Antibody variants against a DUF7793 protein

The target is a DUF7793 domain-containing protein from Flavobacteriales: MTELENEFIRFWVVDGILYSEFKCEVNIDLDMIQKIIEARHTISNNTNQYWVYDVKKVKAFPKECRDYVDIYGQDFLYGCAAIIDSHIQKFLFNTFLKLKKSKVPFQAFTNKEKAVEWLVEIKEKNDQA

The starting Fv, numbered sequentially along its heavy (HC) and light (LC) chains: VH: QVQLQESGPGLVKPSETLSLTCTVSGFSVSGYAVHWVRQAPGKGLEWLGVIYFGANTNYNTPFTSRLTISVDTSKNQFSLKLSSVTAADTAVYYCARQELIALGHWGQGTLVTVSS VL: EIVLTQSPDFQSVTPKEKVTITCRASQSIDTKLHWYQQKPDQSPKLLIIHASILESGIPSRFSGSGSGTDFTLTINSLEAEDAATYYCQQSYTQRWTFGQGTKLEIK

Co-folded model of the target and the binder:
């Protein structure tokens, strides 16, 4: 199985990269983020993933949820590239990006192809180590 | 409310197959991994394996030839089968739902005795 | 296989005292070490995740610390209800393992 969805988000794997996109526009709350993280862990089969996380449909990401992700949302990842809209979402995820004290690389992109290139570079470096 | 409940025969003869079910409620079986753990009388906890979404499994190394974990989404049930049992397989068997990277919700456990 | 070795195997303790249980991993597991409590005839209960993060509903007298290979569960001011067996568990590799357990009894 290379695809999983819940009521909020769809995950799939292509060429060793984990992708996700929201099914509709959302305001993140704690229940939702908990279910998203559990779904990501489930499709990952408890292995580390290179993740392209399309957050263009996220309209709100409250501090409570950002704090939760900082603590619990980084397991099973080699890195995460967030795909954002250049306008509104830049402000919504500004604090998220500043959590780069996290154990895994996180970076925001407006161009999906560049996000994938960035993750592939990390993967090739990890494979050679 | 998340609940898991193990069921199955309490007595199994040596060399036969131990077969258990874990009936769940309060969560979508598609969004969570479920693990099986056993505990021999007076002994510690032993991890047996896990089933993820899409029926992908990972088994503890000593059990790879004898253990099958499966899911029936229409019944909200997970199953464990352990073949060729011996007295060493006598234990309380638990199913547990993965919470982040640990086991946060457990069934009550069911004792299986392997005896002639 | 990652072996988790707990110490002590058994400890008889006095109420209100501080209790320390250790778990040593055979290789570094970062902070992917979790603690469980199991009372007689009950299922295990998750106390601490990621070495040090207390689960919701767990009394604040419980705390955890450590990273790498050496981990500690601490019970500050032991209560009678804390008599149980405690297990550490690692999820660093896909093959999860438990420590052998530490049984606490009240004097």

All structures and outcomes described here are computed predictions, and none comes from an experiment.

1. Problem: The starting design is our baseline. What does HC I101L, in CDR-H3, do to it? Solution: The substitution is predicted to be strongly deleterious. HC Ile101 rests against target loop residues Asp75 and Phe76, whereas the leucine variant cannot be placed reliably on the target. The two side chains are isomers, so shape probably matters here beyond hydrophobicity.

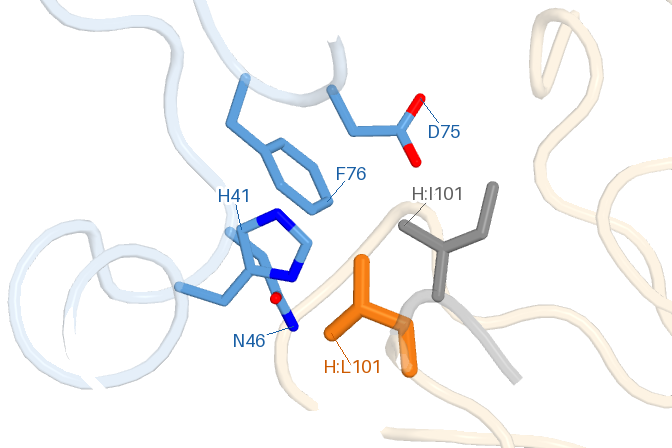
HC I101L near target His41, Asn46, Asp75 and Phe76, with the old side chain gray, the new one orange and target residues blue. Throughout, dashed lines are the polar contacts of just the one model drawn; only those that persist from model to model count as bonds in the text.

2. Problem: How does HC Q98R, a positive charge in CDR-H3, fare? Solution: It is predicted to be strongly deleterious. HC Gln98 hydrogen-bonds to target Asn46, and with arginine no dependable complex emerges. A longer, charged side chain may be unable to replace the neutral amide.

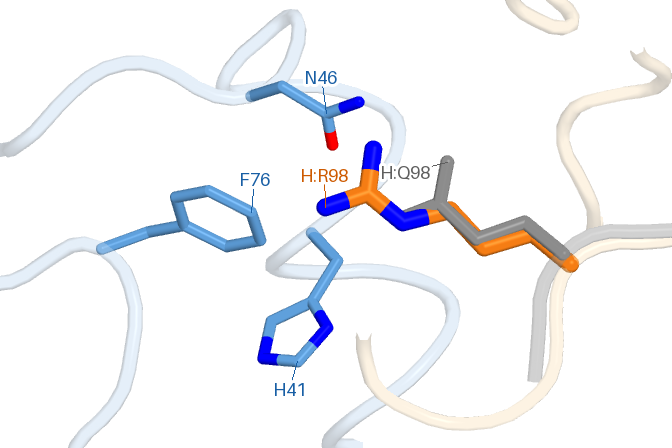
HC Q98R overlaid on the baseline pose, with target His41, Asn46 and Phe76.

3. Problem: What follows from a smaller ring in CDR-L3, LC W96H? Solution: A strongly deleterious effect is predicted. LC Trp96 only grazes target Asn46, yet histidine leaves the binding mode uncertain. That contact hardly explains the result; perhaps the large ring supports neighbouring binder loops.

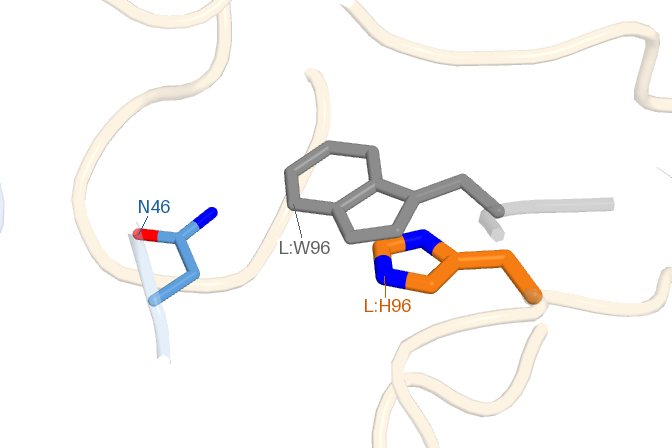
LC W96H beside target Asn46.

4. Problem: What happens in CDR-H2 with HC Y52V? Solution: This is predicted to be strongly deleterious. HC Tyr52 lies against target loop residues Asn45 and Asn46, while the valine variant has no well-defined placement. Valine presumably lacks the reach and flat face to cover these amides.

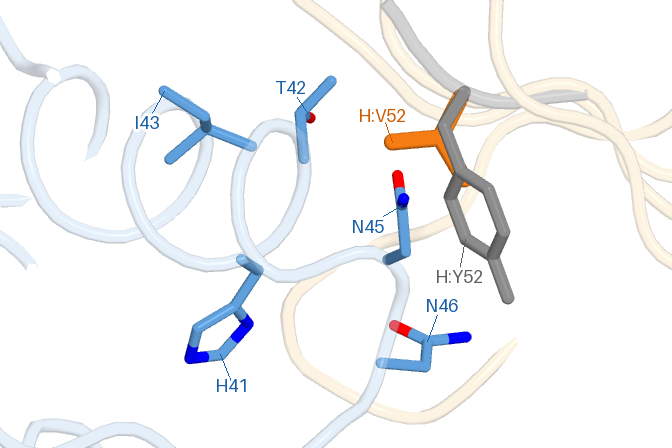
HC Y52V overlaid on the baseline pose, with target Thr42, Asn45 and Asn46.

5. Problem: And if the neighbouring ring grows, through HC F53W? Solution: The prediction is strongly deleterious. HC Phe53 nestles against target Leu4 and Thr42; with tryptophan, the arrangement of the complex is in doubt. The space between strand and helix may be too tight for a double ring.

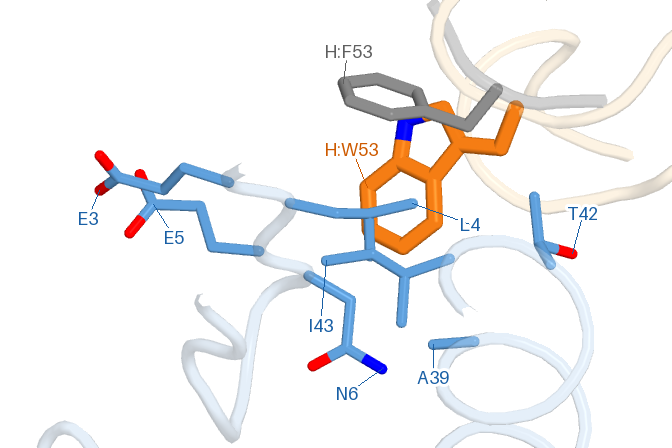
HC F53W overlaid on the baseline pose, with target Leu4, Thr42 and Ile43.

6. Problem: How does CDR-H3 respond to an aromatic residue, HC L100F? Solution: The change is predicted to be neutral, and leucine stays. HC Leu100 touches target His41 and Tyr72, and its backbone hydrogen-bonds to target Glu38 and His41. Phenylalanine keeps the packing and adds target Ile37 but loses those bonds, while HC Tyr32 gains one to target Glu38. Gains and losses plausibly cancel.

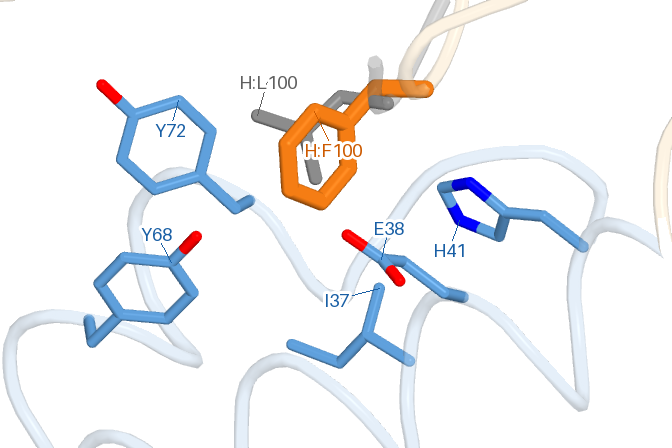
HC L100F among target Ile37, Glu38, His41 and Tyr72.

7. Problem: What about HC Y52H+Q98Y, spanning CDR-H2 and CDR-H3? Solution: Together they are predicted to be strongly deleterious. Both original residues engage target Asn46, one by packing and one by a hydrogen bond, and the variant has no trustworthy placement. Disturbing that loop contact is a likely cause, though neither substitution can be singled out.

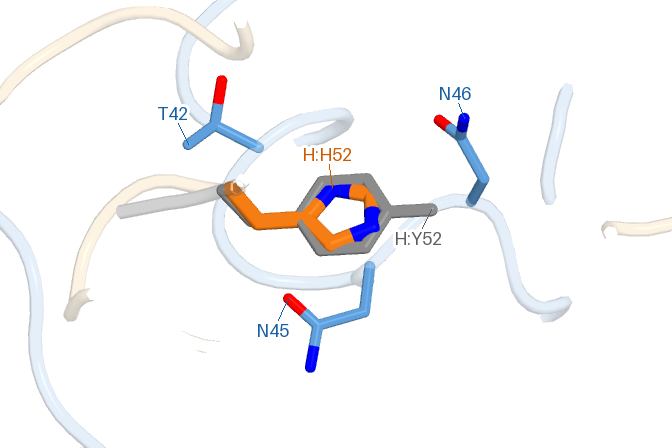
HC Y52H overlaid on the baseline pose, with target Thr42, Asn45 and Asn46.

8. Problem: What does LC K32Y, in CDR-L1, bring? Solution: It is predicted to be strongly deleterious. LC Lys32 only brushes target Asp75, and the tyrosine variant cannot be positioned with confidence. So light a contact explains little, although a positive charge near the aspartate may help.

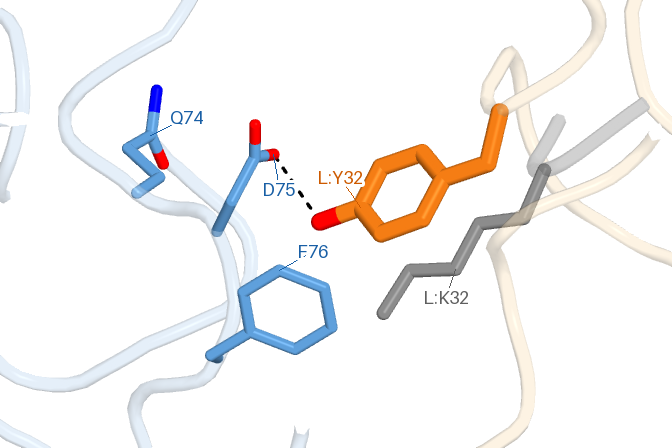
LC K32Y near target Gln74, Asp75 and Phe76.

9. Problem: Suppose a CDR-H1 glycine acquires a side chain, as in HC G31H? Solution: This is predicted to be beneficial and becomes the baseline. HC Gly31 offers only a backbone hydrogen bond to target Thr42. Histidine keeps it, leans on target Leu4 and Asn6, and hydrogen-bonds to the backbone of target Glu5. A polar ring seems suited to this strand, where it can both pack and bond.

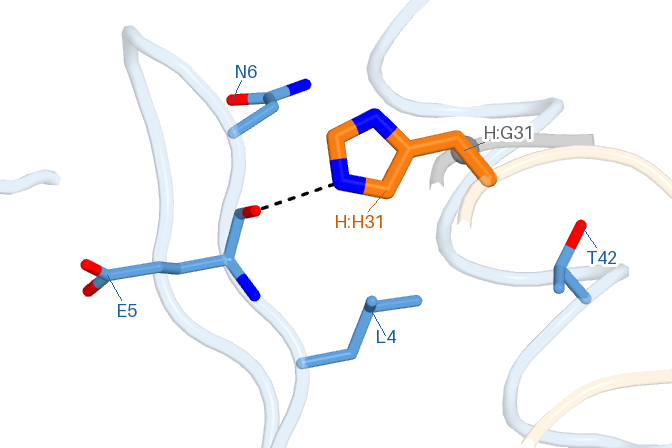
HC G31H with target Leu4, Glu5, Asn6 and Thr42.

10. Problem: With HC His31 in place, how does LC K32Y fare? Solution: Again it is predicted to be strongly deleterious. Replacing the lysine that skims target Asp75 leaves the complex unresolved, suggesting a cost that the CDR-H1 contacts cannot offset.

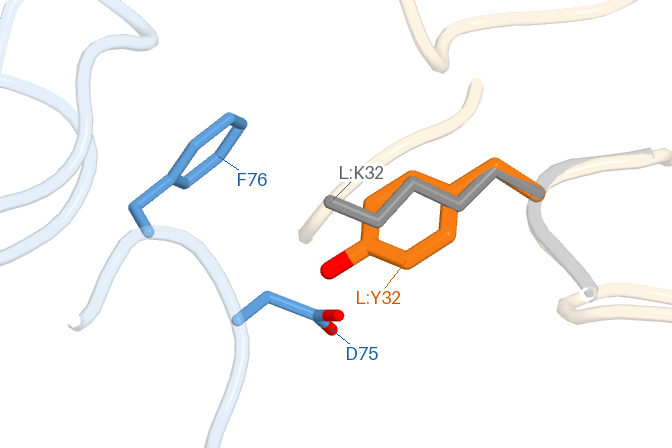
LC K32Y overlaid on the baseline pose, with target Asp75 and Phe76.

11. Problem: What comes of a shorter CDR-H3 side chain, HC L100V? Solution: A beneficial effect is predicted, and valine joins the baseline. It retains the backbone bonds to target Glu38 and His41 and the contact with target Tyr72, but no longer packs against His41. New hydrogen bonds link HC Tyr52 to target Asn46, HC Asn56 to target Asn45, and the HC Phe53 backbone to target Thr42, which loses its bond to HC His31. Less bulk may let CDR-H2 settle closer.

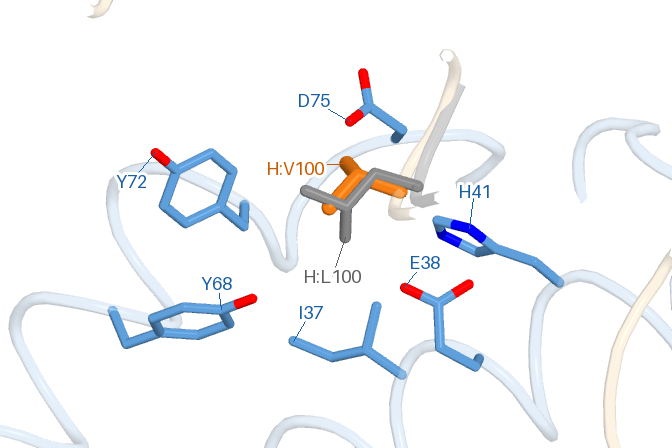
HC L100V among target Glu38, His41 and Tyr72.

12. Problem: What is the effect of HC I101D + LC H50W, in CDR-H3 and CDR-L2? Solution: The pair is predicted to be strongly deleterious. In the baseline, HC Ile101 covers target Asp75 and Phe76, and LC His50 hydrogen-bonds to that aspartate. The variant yields no reliable binding geometry. Charge repulsion, lost packing or tryptophan's bulk could each contribute.

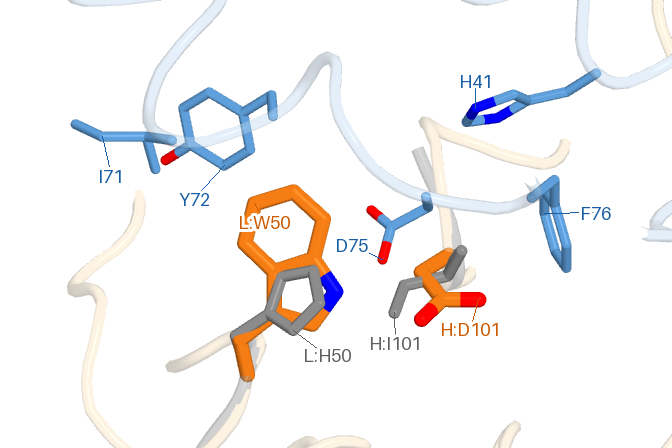
HC I101D + LC H50W overlaid on the baseline pose, with target Tyr72, Asp75 and Phe76.

13. Problem: How does LC I53F+E55D, within CDR-L2, turn out? Solution: It is predicted to be beneficial, and both substitutions carry forward. LC Phe53 meets target helix residues Ile71 and Tyr72, as isoleucine does, while LC Asp55 gives up glutamate's hydrogen bond to that tyrosine. Elsewhere, the HC Ala33 backbone gains a bond to target Thr42, HC Asn56 loses its bond to target Asn45, and HC Glu99 is no longer close to the like-charged target Glu38. Broader packing or reduced repulsion may help, but the credit cannot be divided.

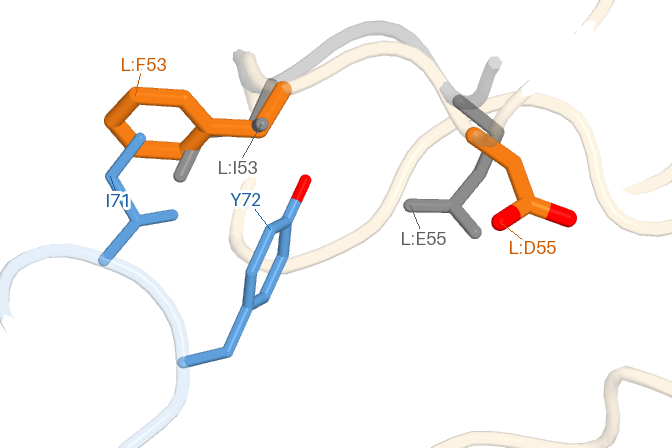
LC I53F+E55D beside target Ile71 and Tyr72.

14. Problem: What does HC S30M do in CDR-H1? Solution: The prediction is neutral, so serine remains. Either residue makes only glancing contact with target Leu4 and Thr42, which suggests a peripheral position.

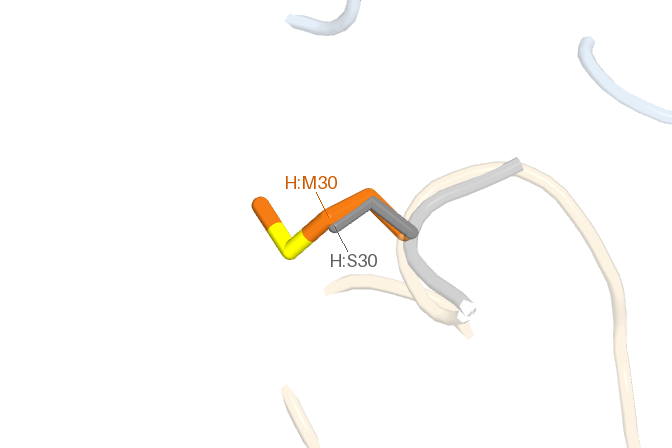
A close view of HC S30M.

15. Problem: And HC Y32H, further along that loop? Solution: This round is predicted to be deleterious, and the baseline stands. Both rings sit against target Glu38, but the variant loses the HC Ala33 bond to target Thr42 and the LC Phe53 contact with target Tyr72. The larger ring may help hold the whole interface in register.

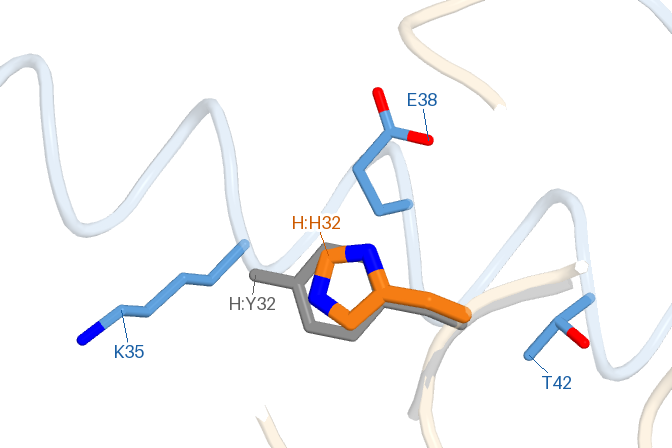
HC Y32H with target Lys35, Glu38 and Thr42.

16. Problem: Where does HC H31F + LC F53I lead? Solution: The combination is predicted to be deleterious and is not kept. HC Phe31 lies along target Leu4, Glu5 and Asn6 but cannot make histidine's side-chain hydrogen bond. LC Ile53 still touches target Ile71 and Tyr72, and the HC Ala33 bond to target Thr42 disappears. Either substitution, or both, may be responsible.

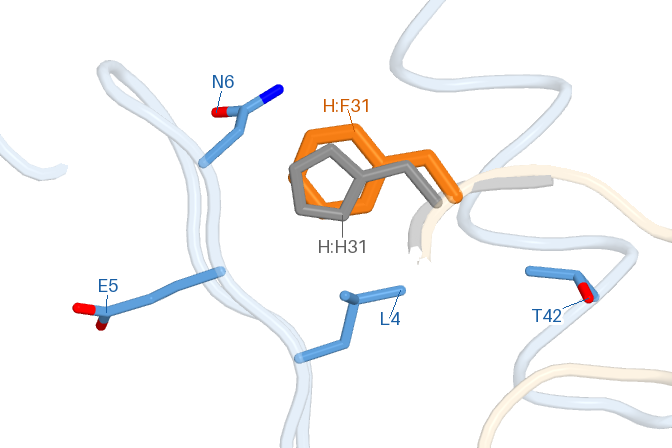
HC H31F with target Leu4, Glu5, Asn6 and Thr42.

17. Problem: What about a polar framework substitution, LC I49T? Solution: It is predicted to be neutral, leaving the baseline unchanged. LC Ile49 presses against target Tyr72, which threonine scarcely reaches. LC His50 replaces LC Phe53 against that ring, and LC Lys32 forms a salt bridge with target Asp75, perhaps compensating.

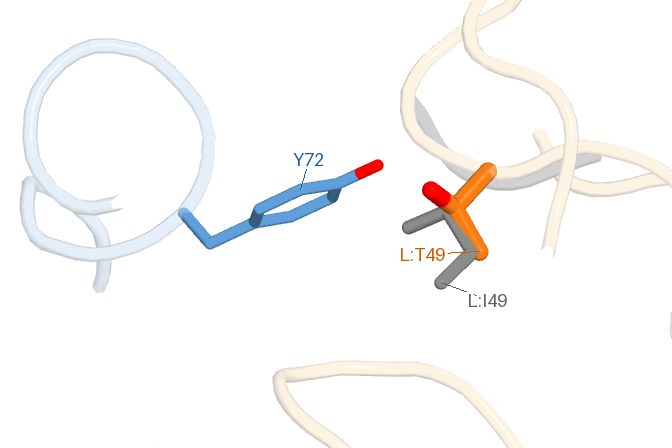
LC I49T beside target Tyr72.

The best design, from round 13, carries HC G31H+L100V and LC I53F+E55D and is predicted to be far better than the start: VH: QVQLQESGPGLVKPSETLSLTCTVSGFSVSHYAVHWVRQAPGKGLEWLGVIYFGANTNYNTPFTSRLTISVDTSKNQFSLKLSSVTAADTAVYYCARQEVIALGHWGQGTLVTVSS VL: EIVLTQSPDFQSVTPKEKVTITCRASQSIDTKLHWYQQKPDQSPKLLIIHASFLDSGIPSRFSGSGSGTDFTLTINSLEAEDAATYYCQQSYTQRWTFGQGTKLEIK

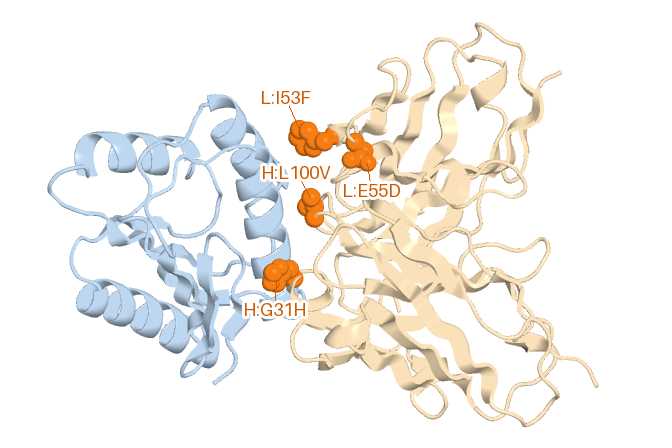
The final complex, with the target pale blue, the binder pale orange and side chains that differ from the start as orange spheres.

What does this target want from a binder? Around target Thr42, Asn45 and Asn46, the predictions favor the aromatic rings of HC Tyr52 and Phe53 and the neutral amide of HC Gln98. They favor a hydrogen-bonding ring, HC His31, along the target strand, and HC Tyr32 against target Glu38. In CDR-H3 they prefer compact, beta-branched hydrophobic residues: HC Val100 on target Tyr72 and HC Ile101 on target Asp75 and Phe76. LC His50 supplies a hydrogen bond to target Asp75, while LC Phe53, favored together with LC Asp55, covers target Ile71 and Tyr72.

The predictions disfavor shrinking HC Tyr32 or Tyr52, enlarging HC Phe53 or Gln98, and even moving the branch of HC Ile101. They also caution against treating light contact as freedom to substitute: HC Ser30 tolerates methionine, but LC K32Y and LC W96H are both predicted to be strongly deleterious.